Substitutions in a nanobody designed against a BrnT family toxin

The target is a bacterial toxin of the BrnT family, and the binder is a 125-residue nanobody (VHH).

Target sequence: MYYMKLAFTWDENKNASNKQKHGVSFEEASTIFNSSPLEIFEDPDHSDAEDRYIAVGFSDKARALIVVHCENNVGTEIRIISARKATNKERTEVFGG

Starting nanobody sequence: EVQLVESGGGLVQPGGSLRLSCAASGFPFLFYAMSWVRQAPGKGLEWIGRIYPDDSANYNPSLKSLVTISRDNSKNTLYLQMNSLRAEDTATYYCAKDDDPDGEPIEGLDGLDYWGQGTTVTVSS

The site on the target includes a hydrophobic patch (F41, I54, V56, I66, V68, V94), acidic residues (D43, D45, E90, E93) and basic ones (K21, R84, K89). Numbering is sequential along each chain, without an antibody scheme, and every substitution is in the binder. All structures and binding effects are computed, not measured. The starting nanobody is the first working design.

In step 1, the predicted binding call for P28->A/L30->I is a loss. These CDR1 residues originally rest against the target, P28 on D43 and L30 on E90 and E93. Their replacements only graze the surface, suggesting that the smaller alanine, the differently branched isoleucine or both fit less closely.

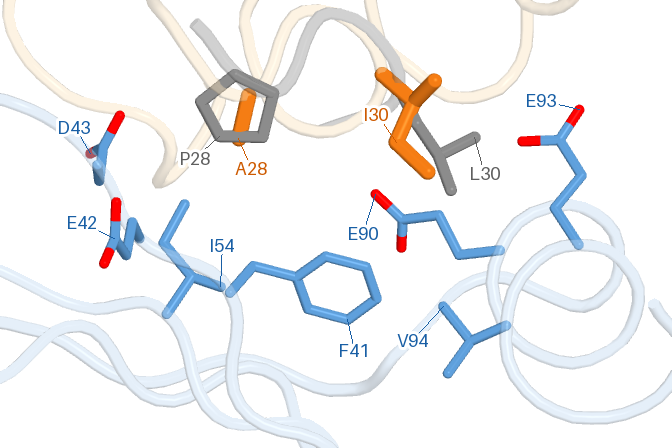
P28->A/L30->I near target F41, D43, E90 and E93, with old side chains gray, new ones orange and target residues blue. Each close-up shows one of several predicted models, with close polar atoms joined by dashes; some don't hold up in repeat predictions, and the text doesn't count them.

Step 2 introduces D99->G/G103->I in CDR3, and the modelled hold on the target is tighter. Position 99 gives up a backbone hydrogen bond to target H46, while I103 lies against target R84 and T87, where glycine made little contact. The added packing plausibly outweighs the lost bond, although neither substitution is tested alone. Both enter the working design.

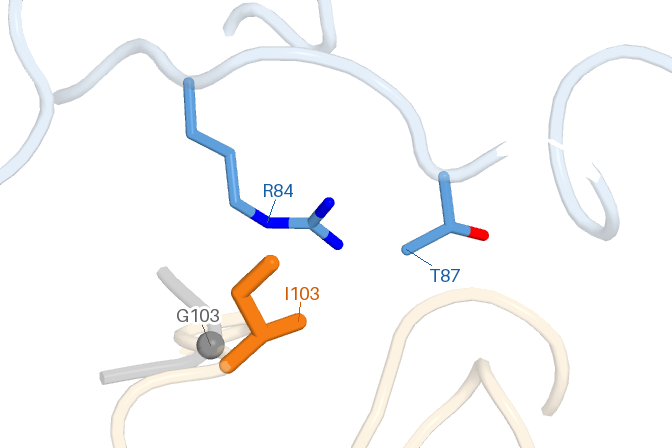
G103->I beside target R84 and T87.

In step 3, D55->G makes for a worse predicted binder. D55 in CDR2 sits against target K89 and forms a salt bridge with it. Glycine keeps no stable contact, so this charge pair appears useful, and D55 stays.

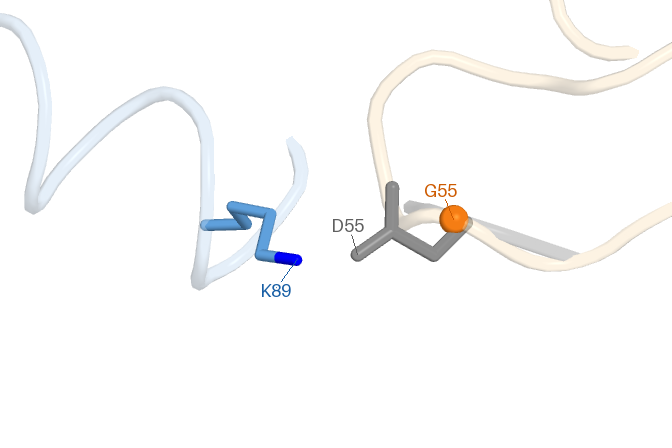
D55->G beside target K89.

Step 4 assesses D54->Y/I103->M, whose computed binding is far weaker than that of the working design. Y54 in CDR2 only brushes target T87, and M103 keeps target R84 but leaves T87. Binder F31 also loses its backbone hydrogen bond to target R84, and binder P53 its contact with target E90. The disturbance thus seems to spread beyond the substituted positions.

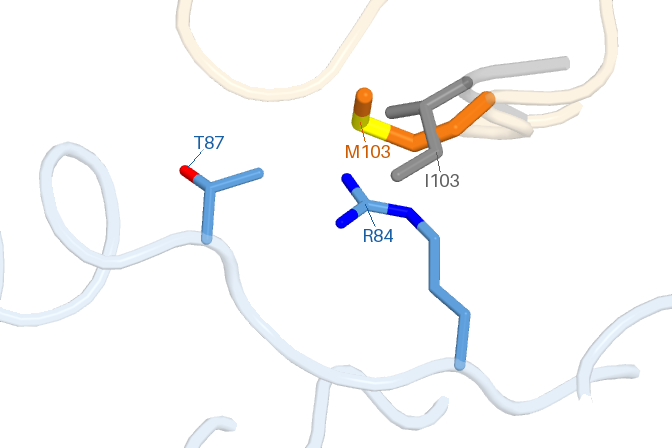
I103->M beside target R84 and T87.

The Y32->F/P101->A mutant of step 5 is expected to bind far less avidly than the working design. F32 in CDR1 still meets target D43 and I54 but lacks the hydroxyl to hydrogen bond with D43. A101 in CDR3 keeps the backbone bond to target R84 but no longer reaches V68. Either loss could matter, and a new hydrogen bond from binder D102 to target H22 does not compensate.

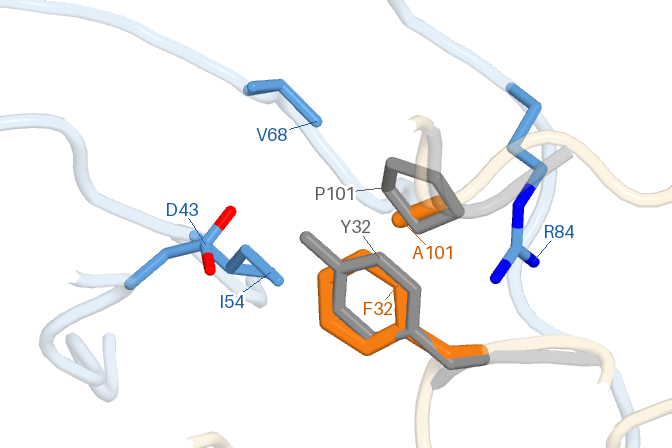
Y32->F/P101->A with target D43, I54, V68 and R84.

In step 6, the predicted effect of F31->K/P101->D is that binding gets much weaker. F31 in CDR1 normally nestles among target F41, I54, V56, I66, E90 and V94, while P101 covers target V68. The variant cannot be placed reliably, so its contacts are unknown. Burying charged groups against this largely nonpolar surface is probably costly.

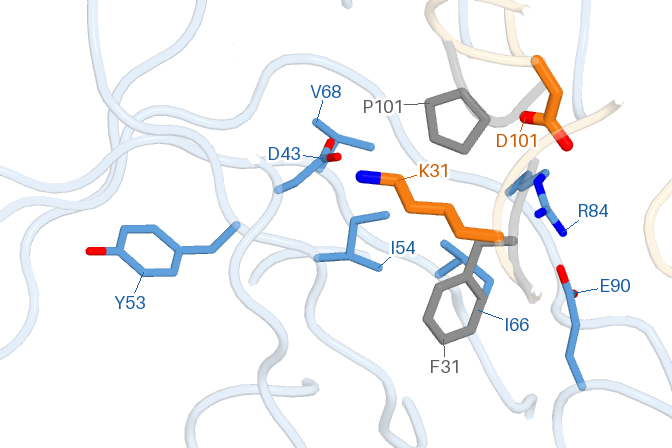
F31->K/P101->D laid onto the earlier design's pose, near target I54, I66, V68, R84 and E90.

The computed call for G26->S/Y32->R in step 7 is a large loss. Position 26 in CDR1 remains marginally in touch with target P44. R32 forms a salt bridge with target D43, but gives up tyrosine's packing on D43 and I54 and approaches the like-charged target R52. Pairing with the acid seems a poor exchange for the ring.

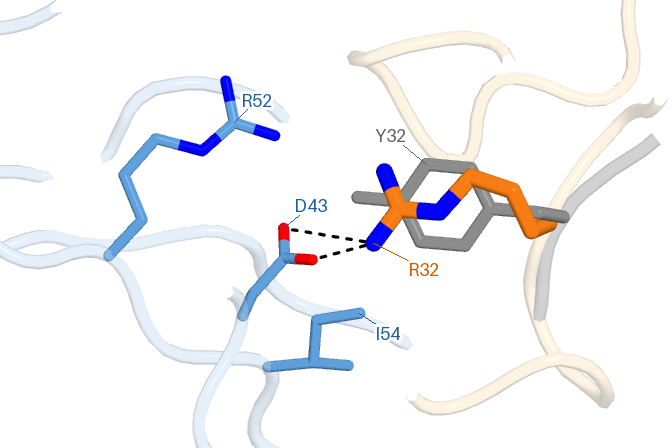
Y32->R with target D43, R52 and I54.

Step 8 brings L30->H/I103->Q, and the modelled hold is far looser. H30 merely skims target E90, E93 and V94, Q103 has no lasting contact, and binder F31 loses its backbone bond to target R84. Although the target residues nearby are mostly polar, aliphatic side chains may fit better against their carbon portions.

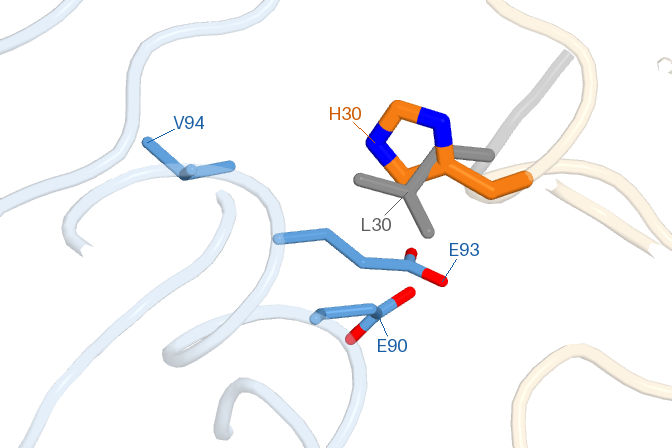
L30->H near target E90, E93 and V94.

In step 9, P28->R makes for a worse binder in the prediction. Proline contacts target F41 and D43 in the working design, whereas arginine keeps only F41 and forms no salt bridge with the acid. As in step 1, the compact, rigid ring may suit this position better.

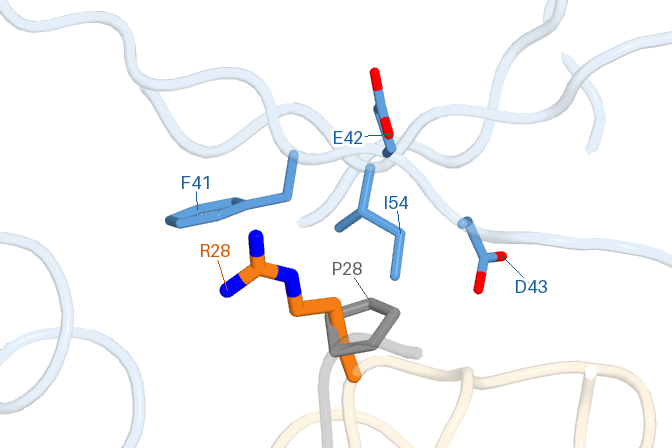
P28->R with target F41, E42, D43 and I54.

Step 10 assesses G26->V, whose predicted binding is about on par with that of the working design. Valine, like glycine, scarcely reaches target P44, consistent with a peripheral position. A salt bridge appears between binder E104 and target K21 without clear benefit, and G26 is retained.

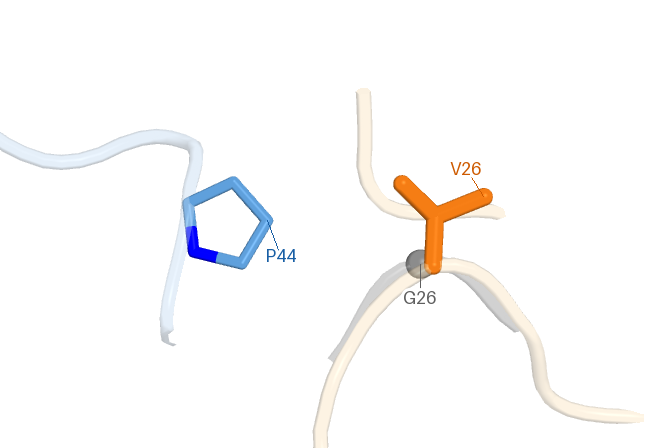
G26->V beside target P44.

The Y32->N/I103->D mutant of step 11 is expected to bind much less avidly, and no dependable bound arrangement emerges. It removes the tyrosine that engages target D43 and I54 and the isoleucine that lies on target R84 and T87. Short polar side chains presumably cannot replace that packing.

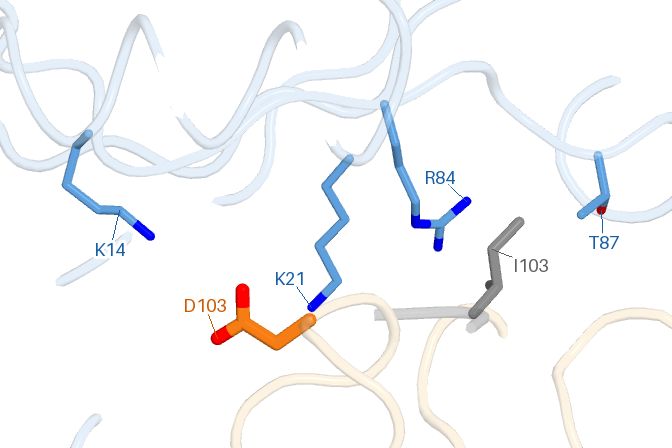
I103->D laid onto the earlier design's pose, with target K14, K21, R84 and T87.

In step 12, the computed effect of P101->V/Y114->K is that binding gets stronger. V101 keeps the backbone bond to target R84 and shifts its packing from target V68 to I54. At the end of CDR3, K114 trades tyrosine's contacts with target H46 for a salt bridge to target D45. Binder D102 and E104 also engage target H22 and K21, respectively, while binder P28 leaves target F41. Nonpolar fit and charge pairing may both contribute, and the two substitutions are carried forward together.

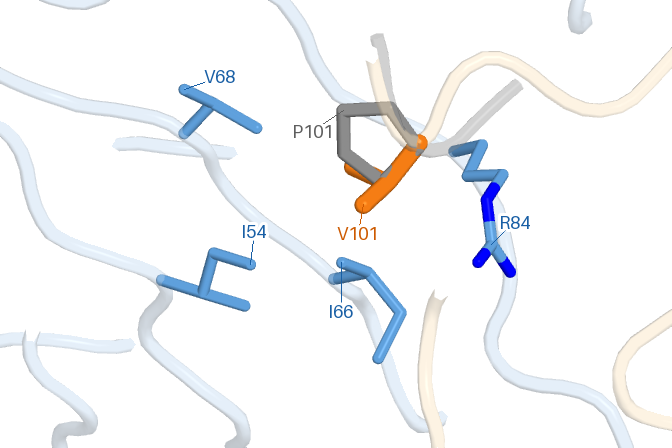
P101->V with target I54, I66, V68 and R84.

The predicted call for A33->S in step 13 is a gain. Neither alanine nor serine at this CDR1 position touches the target consistently, so the contacts do not explain the result. S33 joins the working design.

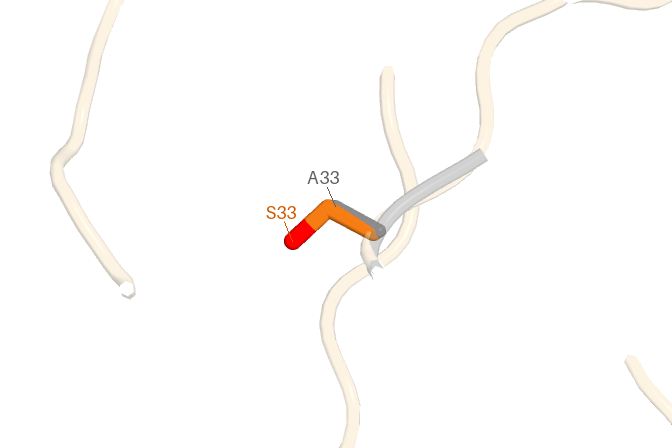
A33->S, with no target residue close enough to be drawn.

Step 14 introduces L30->K/D100->T, and the modelled hold is neither clearly tighter nor looser. K30 leans on target F41 instead of E90, and position 100 in CDR3 still has no steady partner. An unfavorable approach of binder D113 to target D45 disappears. Lysine's long carbon chain may stand in for leucine, but the pair is not adopted.

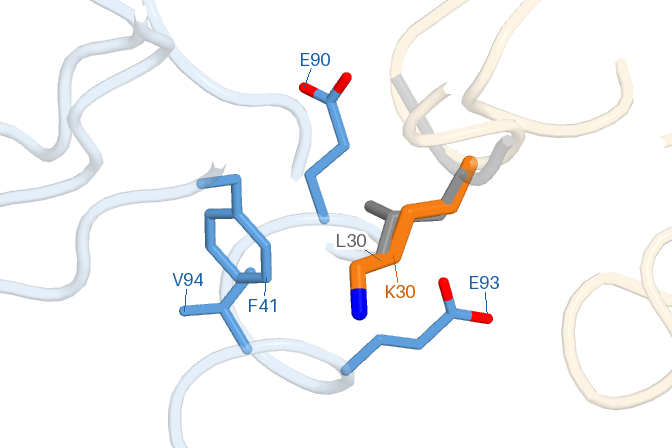
L30->K near target F41, E90, E93 and V94.

In step 15, F31->K makes for a far worse predicted binder, with no reliable placement on the target. This isolates one substitution from step 6 and shows that it suffices for a large computed loss. The likely reason is that a flexible, charged chain cannot replace the aromatic ring in the target's hydrophobic patch.

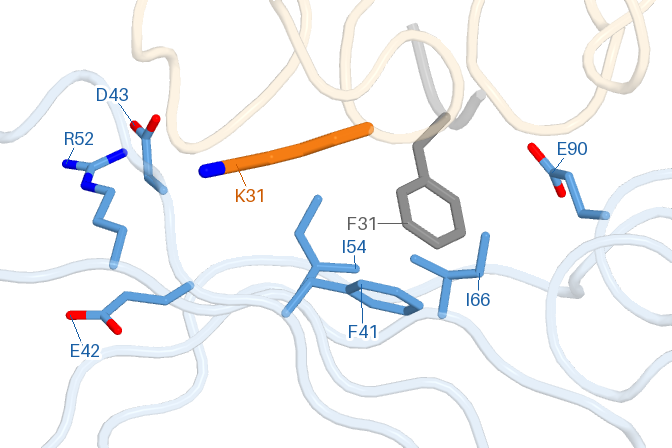
F31->K near target F41, I54, I66 and E90.

Step 16 assesses D102->E/I103->D, whose computed binding is far weaker than that of the working design. Position 102 leaves target K21 and H22 for a salt bridge with target K14 and a hydrogen bond with S82. D103 only grazes target K21, H22 and R84, losing isoleucine's packing on R84. A regained salt bridge from binder K114 to target D45 does not rescue the variant. As in step 11, aspartate seems ill suited to position 103, though it is never tested alone.

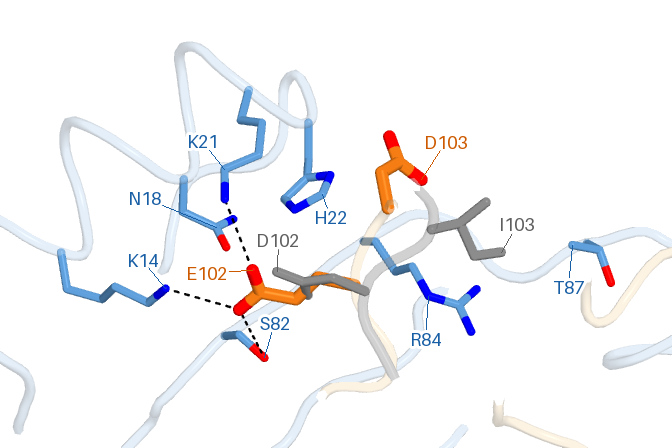
D102->E/I103->D with target K14, K21, H22, S82 and R84.

The best design overall is the working design from step 13. It carries A33->S/D99->G/P101->V/G103->I/Y114->K and is predicted to bind far better than the starting nanobody, through a confidently modelled interface.

Final nanobody sequence: EVQLVESGGGLVQPGGSLRLSCAASGFPFLFYSMSWVRQAPGKGLEWIGRIYPDDSANYNPSLKSLVTISRDNSKNTLYLQMNSLRAEDTATYYCAKDGDVDIEPIEGLDGLDKWGQGTTVTVSS

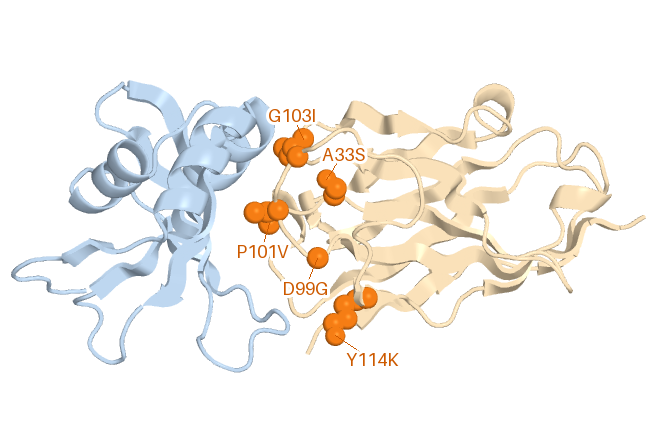
The final complex, with the target pale blue, the binder pale orange and side chains that differ from the start as orange spheres.

The predictions favor a binder that seats F31 in the target's hydrophobic patch and sets Y32 against target D43, with both ring and hydroxyl available. They also favor proline at 28 and, for reasons the contacts leave open, serine at 33. In CDR3, they favor valine at 101, whose backbone bonds to target R84, and isoleucine at 103, whose side chain lies against it. These two share their credit with K114 and G99, respectively, although the K114 salt bridge is absent from the final model. Around this center, acidic binder residues meet target lysines: D55 pairs with K89, and D102 and E104 with K21.

The clearest changes to avoid are lysine at 31, arginine at 28 and removal of the D55 side chain. Every variant replacing Y32 or I103 also shows a large predicted loss, always alongside a second substitution. Positions 26 and 30 tolerate some variation. Overall, the predictions favor salt bridges that supplement close nonpolar packing over those gained at its expense.